A phenylalanine on a helix rich in acidic residues marked the site on the target, a START-like domain-containing protein from Bacteroidota. The binder was an antibody Fv. All structures and binding outcomes here were computed, and none was checked by experiment.

Target sequence: MDRKKFKVEFLFRASPKIVYSFLSTPDNLTRWFCDDCNLVDGQFSFDWEGNEEIAFLLESQEDSYLRLQWEDFPDEYLEYKMSRSEVTAETILEITAFCDEDEVEEEKDFWATQMESLRRAMGG

Starting design: VH: QVQLVQSGAEVKKPGASVKVSCKAFGYTFTIHFIHWVRQAPGQGLEWVGWINPITGNTNYAQKFQGRVTMTRDTSISTAYMELSRLRSDDTAVYYCARTSGRLRPLSIWGQGTMVTVSS VL: DIQMTQSPSSVSASVGDRVTIACRASESVSRSLNWYQQRPGKAPQLLIYAVSKLASGVPSRFSGSGSGTDFTLTINSLQPEDFATYYCQQHKQGLMTFGGGTKLEIK

A model of the two together, with the target as the first chain:
Amino acid sequence: MDRKKFKVEFLFRASPKIVYSFLSTPDNLTRWFCDDCNLVDGQFSFDWEGNEEIAFLLESQEDSYLRLQWEDFPDEYLEYKMSRSEVTAETILEITAFCDEDEVEEEKDFWATQMESLRRAMGG
Amino acid sequence: QVQLVQSGAEVKKPGASVKVSCKAFGYTFTIHFIHWVRQAPGQGLEWVGWINPITGNTNYAQKFQGRVTMTRDTSISTAYMELSRLRSDDTAVYYCARTSGRLRPLSIWGQGTMVTVSS
Amino acid sequence: DIQMTQSPSSVSASVGDRVTIACRASESVSRSLNWYQQRPGKAPQLLIYAVSKLASGVPSRFSGSGSGTDFTLTINSLQPEDFATYYCQQHKQGLMTFGGGTKLEIK
């Protein structure tokens, strides 16, 4: 099964600075992404109900960009890119991720759910 | 404290419909998909489908297409599964279950609802 | 639809034994393969996910392995609480299919 890179975009009223902080700091990640989180020496540990997932922070640029590599899928990454809409002044969050070629629509649906959780954590 | 609590047992006649509820506690209902899995007496597990609580989008196993409808009411954190034109071989325990994390296993299960279809 | 074939359908074993349960997919499921344990009269519980990752609270005597189409659950040194039914499950394409189950009984 071929792995396919895909992109999805979401709009937020919060600034890129605020969005970046909710994607990059353990205290904020536990408000929407996972139950518990640690970041030590560029290594994230995410926990869901006691089930731990490890990711390596490959690259970041404050308020604009993050790329994570999953320990168990080392040829793949999760990337967040933030910019401002010229029209609405909203934050555009572009997410790049990988999935099996035949699961792209399911994965986009998953991310829509995750982004609703993020939106609620940021206050709306 | 995360849990799924299902409605009580049901007895139905062939040709009727049944609607089972699954109420979520201890987490934000809309951020996790709800799956339905059934188990006939003495048999294995059979996936029925899922619902995305945010969008209301559903995906059903081919066997149930045309007979199952999954809905939710986000105001009360409750998912529903309705199965119509019941047959005796629909007699089963119906479970709701929730995925967790990025790899999305079914990590939280309801207690099950026994549905008996008898003439 | 991806078919999941589980073998054996039942196994009789003693406390302390090592048991291996096989699960075969009709086509590649990549790493989208989970194992569940179900005790009589109870809802299933997650045991192993993503082929080999132990769920929280699962003892290290359980292990999962395999890839693509062929997967194995191994229980080393069976304990009395391990006598249950075990199911593999794939979740490709937003669809889920369970294996037929393996009932592990005390000898």
């Amino acid at each position: 099964m071929d792995r396919k890179k895909f992109k999805v975009e979401f709009l937020f009223r919060a600034s890129p600075k605020i969005v970046y902080s909710f994607l990059s700091t353990p205290d904020n990640l536990t408000r929407w992404f996972c139950d518990d989180c640690n970041l030590v020496d560029g290594q994230f540990s995410f926990d869901w109900e006691g089930n731990e997932e490890i990711a390596f922070l490959l690259e970041s640029q404050e308020d604009s960009y993050l790329r994570l590599q999953w320990e168990d899928f080392p040829d793949e990454y999760l990337e967040y890119k933030m910019s401002r809409s010229e029209v609405t002044a909203e934050t555009i969050l572009e997410i790049t991720a990988f999935c099996d070629e035949d699961e792209v629509e399911e994965e986009k649906d998953f991310w829509a759910t995750q982004m609703e959780s993020l939106r609620r954590a940021m206050g709306g | 404290q995360v849990q799924l609590v299902q409605s009580g047992a049901e007895v139905k006649k062939p040709g009727a419909s049944v609607k089972v509820s699954c109420k979520a506690f201890g987490y934000t209902f809309t951020i996790h998909f709800i799956h339905w899995v059934r188990q006939a007496p003495g048999q294995g597990l059979e996936w029925v489908g899922w619902i995305n609580p945010i969008t209301g989008n559903t995906n059903y196993a081919q066997k149930f297409q045309g007979r199952v409808t999954m809905t939710r009411d986000t105001s009360i954190s409750t998912a529903y599964m309705e199965l119509s034109r019941l047959r005796s071989d629909d007699t089963a325990v119906y479970y709701c279950a929730r995925t967790s994390g990025r790899l999305r296993p079914l990590s939280i299960w309801g207690q099950g609802t026994m549905v008996t279809v008898s003439s | 639809d991806i078919q999941m074939t589980q073998s054996p359908s039942s196994v009789s074993a003693s406390v302390g034994d090592r048991v291996t349960i096989a699960c075969r997919a009709s086509e590649s499921v990549s790493r989208s393969l989970n194992w569940y344990q179900q005790r009589p009269g109870k809802a299933p519980q997650l045991l192993i996910y993503a082929v080999s990752k132990l769920a929280s609270g699962v003892p290290s005597r359980f292990s999962g392995s395999g890839s693509g189409t062929d997967f194995t659950l191994t229980i080393n040194s069976l304990q009395p609480e391990d006598f249950a039914t075990y199911y593999c499950q794939q979740h490709k394409q937003g669809l889920m299919t369970f294996g037929g189950g393996t009932k592990l009984e005390i000898k």

Numbering runs sequentially along each chain rather than by an antibody scheme. Binder residues carry VH or VL, and unprefixed residues belong to the target. At the start, VH R104 lay against that phenylalanine, F110, and formed a salt bridge with E107.

Step 1 combined VL S56H in CDR-L2 with VL K92R in CDR-L3. The serine had rested on G50 and made a backbone hydrogen bond to N51, while the lysine had formed salt bridges with D100 and D102. The pair was favored by the calculation and became the running best. The histidine repeated the serine's contacts, and the arginine added a salt bridge to E103. Its broader charged group may have suited this acidic cluster, although neither mutation was tested alone.

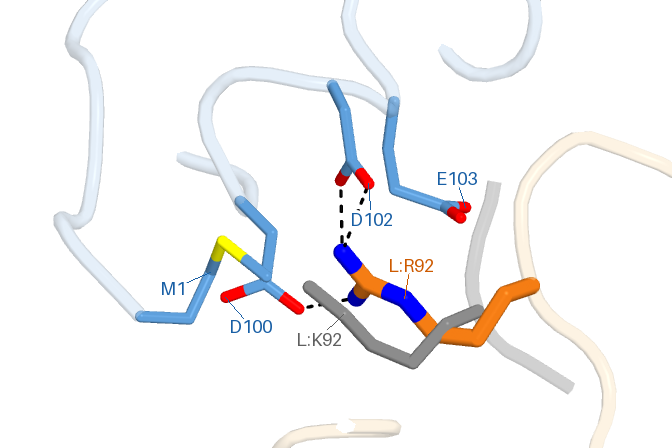
VL K92R, with the old side chain in gray, the new one in orange, and target M1, D100, D102 and E103 in blue. Each close-up shows one of several predicted models, with close polar atoms joined by dashes; the description keeps to bonds found in a majority of the models.

Step 2 introduced VH R102M in CDR-H3 and VL Q93G in CDR-L3. The arginine had paired with E53 and D72 and leaned on W70; the glutamine had hydrogen-bonded to D102 and, through its backbone, to E103. Together they were predicted to boost binding, and both were carried forward. The methionine settled among F33, W70, F110 and W111 with a backbone bond to E53, while the glycine kept only the E103 bond. Nearby, VL R92 lost its salt bridge to D100. A nonpolar side chain plausibly suited the aromatic pocket better than a charge, which is costly to bury.

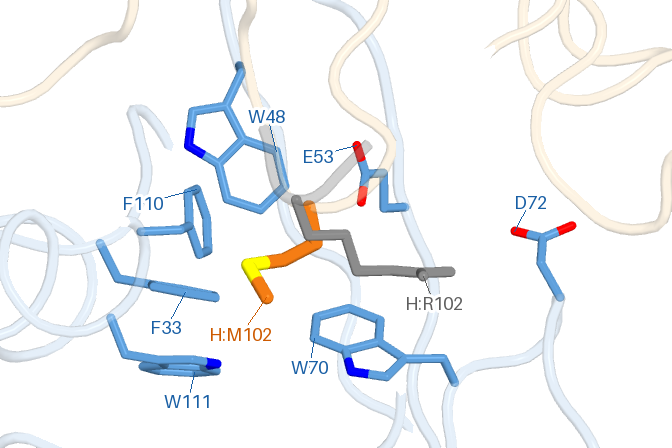
VH R102M among target F33, E53, W70, D72, F110 and W111.

Step 3 tried VH F33Y in CDR-H1, where the phenylalanine had touched F110, with the reversion VL H56S beside G50 and N51. Predicted binding hardly moved, so the running best stayed. The tyrosine added hydrogen bonds to D109 and the backbone of F110, and the serine kept the histidine's contacts. The new bonds may only have repaid the cost of taking a hydroxyl out of water.

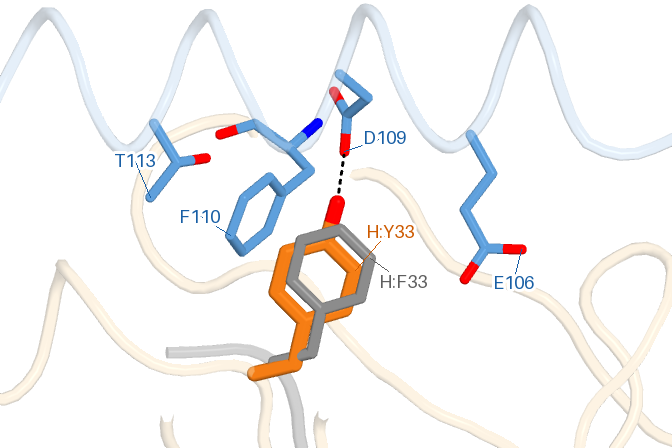
VH F33Y beside target E106, D109, F110 and T113.

Step 4 made VH G101T in CDR-H3 and VL G93Y. The VH glycine had only grazed W48, E53 and F110, and the VL glycine had bonded to E103 through its backbone. The calculation strongly disfavored the pair, which was dropped. The threonine hydrogen-bonded to W48 and touched Q114, and the tyrosine lay on D102 with the E103 bond intact. However, VH M102 lost its hold on E53 and W111, and VH S100 its bond to E49. A branched residue may have distorted CDR-H3, though the tyrosine could share the blame.

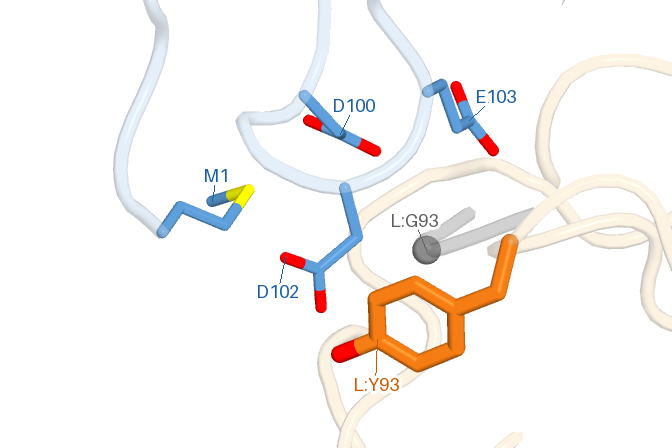
VL G93Y near target M1, D100, D102 and E103.

In step 5, VL R92G removed a side chain that by then rested on M1 and D100. The calculation was indifferent, and the arginine was retained. The glycine scarcely reached D100 or E103, while VL R31 gained a salt bridge to D72. In this background the arginine appeared dispensable.

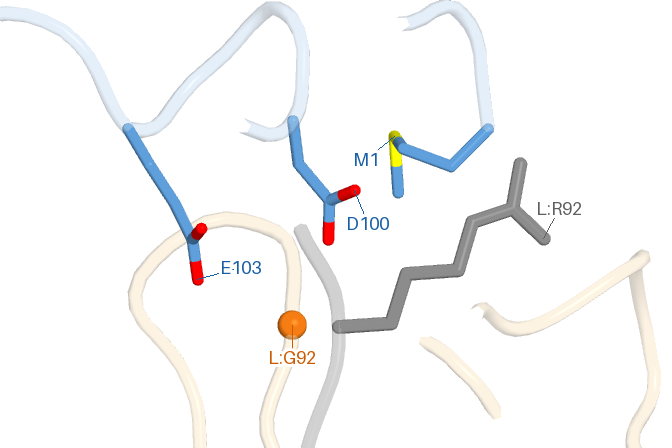
VL R92G with target M1, D100 and E103.

Step 6 paired VL R31N in CDR-L1 with VL R92K. The former arginine had lain against F73, the latter against M1 and D100. Binding was predicted to stay about level, and neither mutation was kept. The asparagine hydrogen-bonded to the backbone of D72, and the lysine touched only M1. Both positions seemed able to trade contacts at little cost.

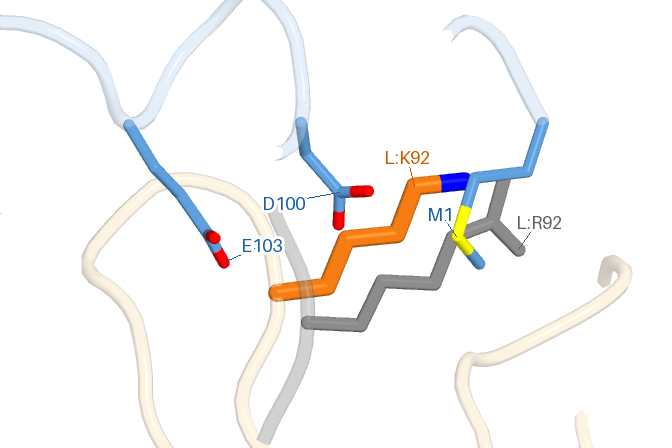
VL R92K alongside target M1, D100 and E103.

Step 7 tested VH G101N, at the glycine that skimmed W48, E53 and F110, with VL R31S, at the arginine on F73. This combination was predicted to diminish binding and was set aside. The asparagine pressed on W48, and the serine hardly reached F73. As in step 4, VH M102 lost its E53 bond and its contact with W111. The repetition suggested that a side chain at VH 101 unseated its neighbor, although neither step isolated that effect.

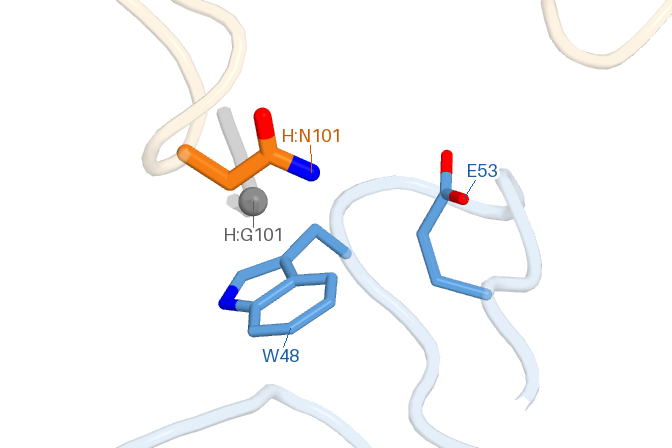
VH G101N next to target W48 and E53.

Step 8 brought VH M102R together with VL G94R in CDR-L3. The methionine had filled the aromatic pocket, and the glycine had made a backbone bond to E103. The result was heavily disfavored by the calculation and was discarded. VH R102 regained its salt bridges to E53 and D72 and lay on W48, W70 and F73, but gave up F33, F110 and W111. VL R94 merely brushed E103 and E106, and VH T55 and VH N57 lost contact with D109. Salt bridges were apparently a poor exchange for nonpolar packing, in agreement with step 2, though the VL mutation may also have hurt.

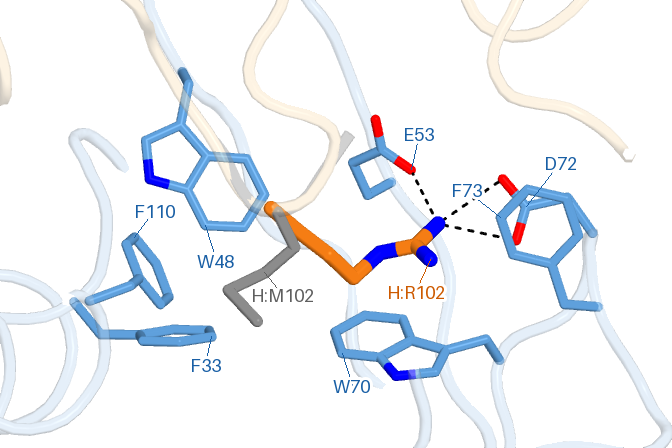
VH M102R amid target F33, W48, E53, W70, D72, F73 and F110.

Step 9 made VL G94F alone, again replacing the glycine bonded to E103. It was neither favored nor disfavored, so the glycine stayed. The ring spread over E103, E106, E107 and F110, but the backbone bond disappeared. Covering mostly acidic surface with a hydrophobic ring probably offered little net gain.

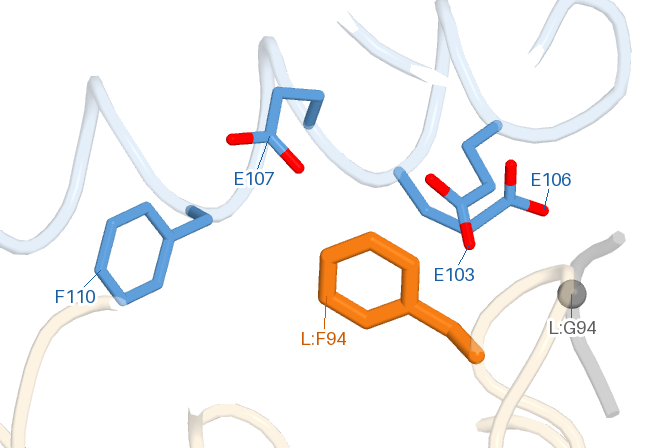
VL G94F against target E103, E106, E107 and F110.

Step 10 applied VL H56S and VL R92K, undoing step 1. The histidine had contacted G50 and N51, and the arginine M1 and D100. Little changed in predicted binding, and the running best stood. The serine preserved the contacts at its position, while the lysine kept only M1. The early advantage may have depended on surroundings that step 2 altered.

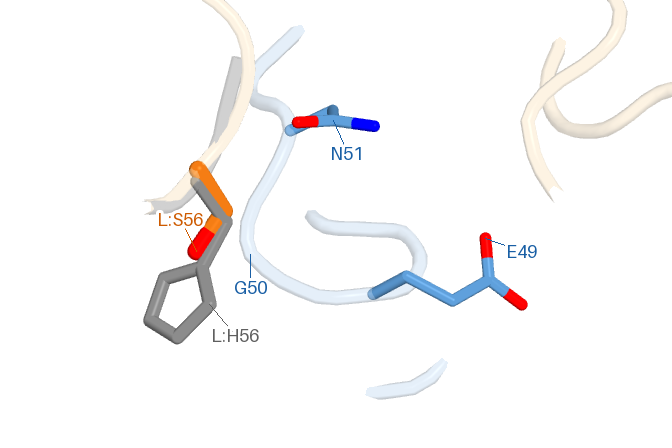
VL H56S by target E49, G50 and N51.

Step 11 turned to CDR-H2 with VH I54N, where the isoleucine had lain on T113 and E116. This mutation was predicted to boost binding and entered the running best. The asparagine gave up E116 but stayed against T113 and hydrogen-bonded to it. Because it came alone, it earned the credit; a small amide probably matched this polar helix face better than a hydrocarbon did.

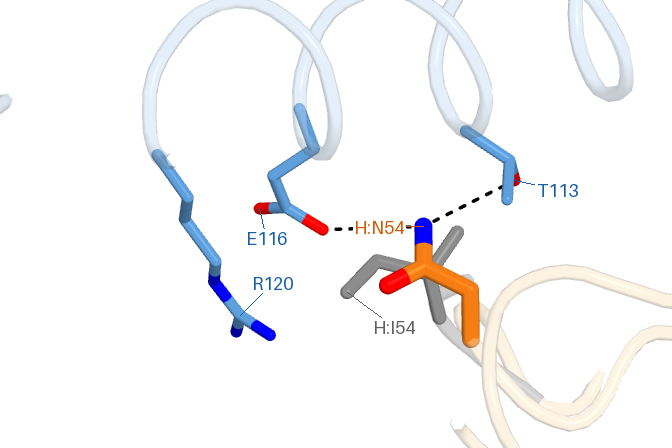
VH I54N facing target T113, E116 and R120.

Step 12 combined VH N52R in CDR-H2 with VL R31S. The asparagine had hydrogen-bonded to D109 and T113, and the arginine by then rested on D72 and bonded to its backbone. The pair was predicted to diminish binding sharply and went no further. VH R52 formed a salt bridge with D109 and still bonded to T113, but VH T55 and VH N57 lost their bonds to D109. The serine only grazed F73. The long arginine may have crowded out a network of short polar side chains, though the lost VL contact could also have mattered.

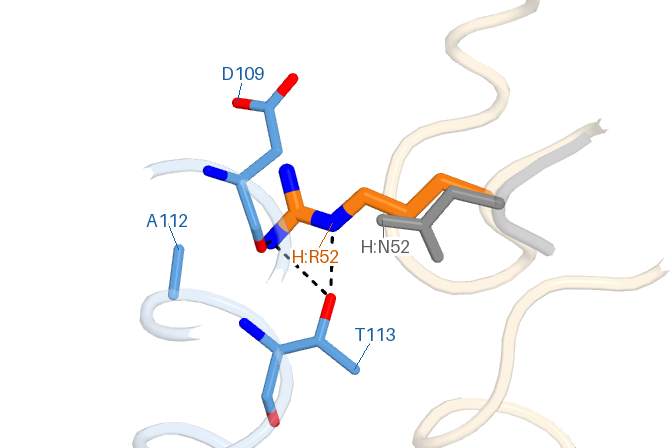
VH N52R with target D109, A112 and T113.

In step 13, VL G94A added a methyl group to the glycine bonded to E103. The calculation showed no real preference, leaving the running best unchanged. The alanine made only glancing contact with D102, E103 and E106, and both it and VL G93 lacked the backbone bond to E103. Those bonds therefore seemed to contribute little.

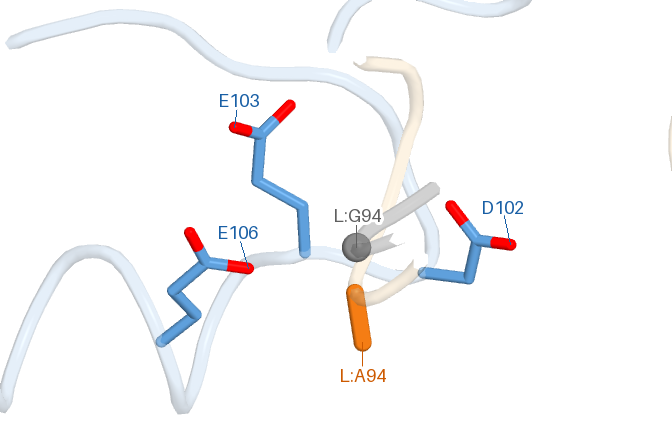
VL G94A near target D102, E103 and E106.

Step 14 joined VH M102F to VL H91S in CDR-L3. The methionine had touched F33, W70, F110 and W111, whereas the histidine had hardly reached E106. Predicted binding held about steady, and neither was adopted. The phenylalanine kept the backbone bond to E53 but lay only on W70, and the serine skimmed D100 and E103. Nonpolar character at VH 102 may thus have counted for more than the exact contacts.

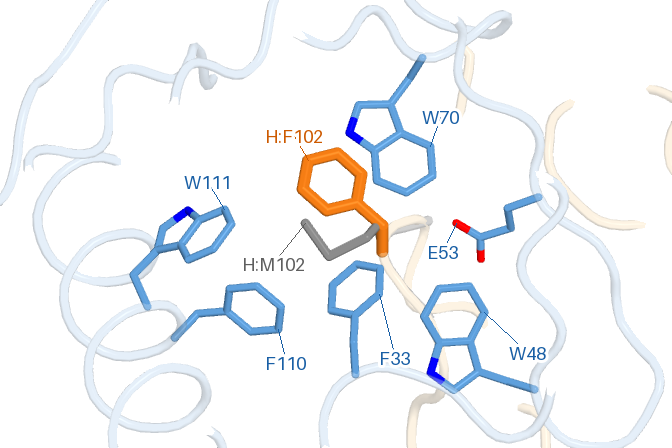
VH M102F among target F33, W48, E53, W70, F110 and W111.

Step 15 made VL H91K and VL G93Q. The histidine had sat just within reach of E106, and the glycine had made its backbone bond to E103. The calculation favored the pair, and both were kept. The lysine formed salt bridges with E103 and E106, and the restored glutamine bonded through its backbone to D100 and E103. A positive charge between the glutamates was a likely reason, but the glutamine's share could not be separated.

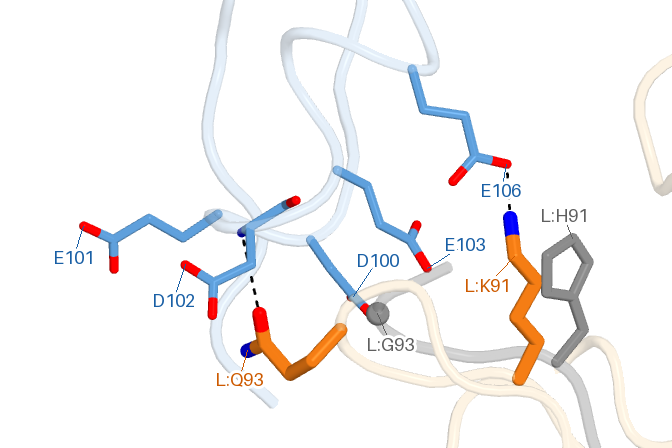
VL H91K and VL G93Q with target D100, D102, E103 and E106.

That design was the best overall, strongly favored by the calculation over the start and with a confidently predicted interface. It carried VH I54N, VH R102M, VL S56H, VL H91K and VL K92R.

Final design: VH: QVQLVQSGAEVKKPGASVKVSCKAFGYTFTIHFIHWVRQAPGQGLEWVGWINPNTGNTNYAQKFQGRVTMTRDTSISTAYMELSRLRSDDTAVYYCARTSGMLRPLSIWGQGTMVTVSS VL: DIQMTQSPSSVSASVGDRVTIACRASESVSRSLNWYQQRPGKAPQLLIYAVSKLAHGVPSRFSGSGSGTDFTLTINSLQPEDFATYYCQQKRQGLMTFGGGTKLEIK

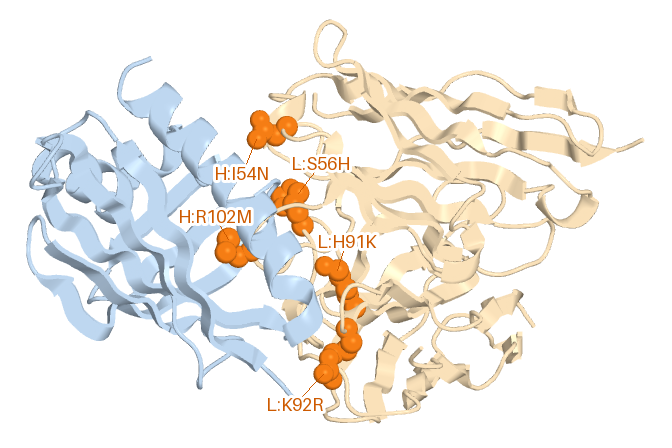
The whole final complex, with the target in pale blue, the binder in pale orange, and side chains that differ from the start as orange spheres.

Against this target, the predictions favored a nonpolar side chain at VH 102, methionine or comparably phenylalanine, at the pocket lined by F33, W70, F110 and W111, with glycine beside it at VH 101. They favored short polar residues at VH 52, 54, 55 and 57 to hydrogen-bond with D109 and T113. Around these, the preferred design set positive charges against acids: VL K91 at E103 and E106, along with the never-varied VH R98 at E49, VH R104 at E107 and VL K53 at E71 and D72. VL 56 and VL 92 were tolerant, and VL 94 accepted alanine or phenylalanine. The choices to avoid, all inferred from paired mutations, were chiefly a side chain at VH 101 and arginine at VH 52 or VH 102. Their partners, serine at VL 31, tyrosine at VL 93 and arginine at VL 94, also remained suspect.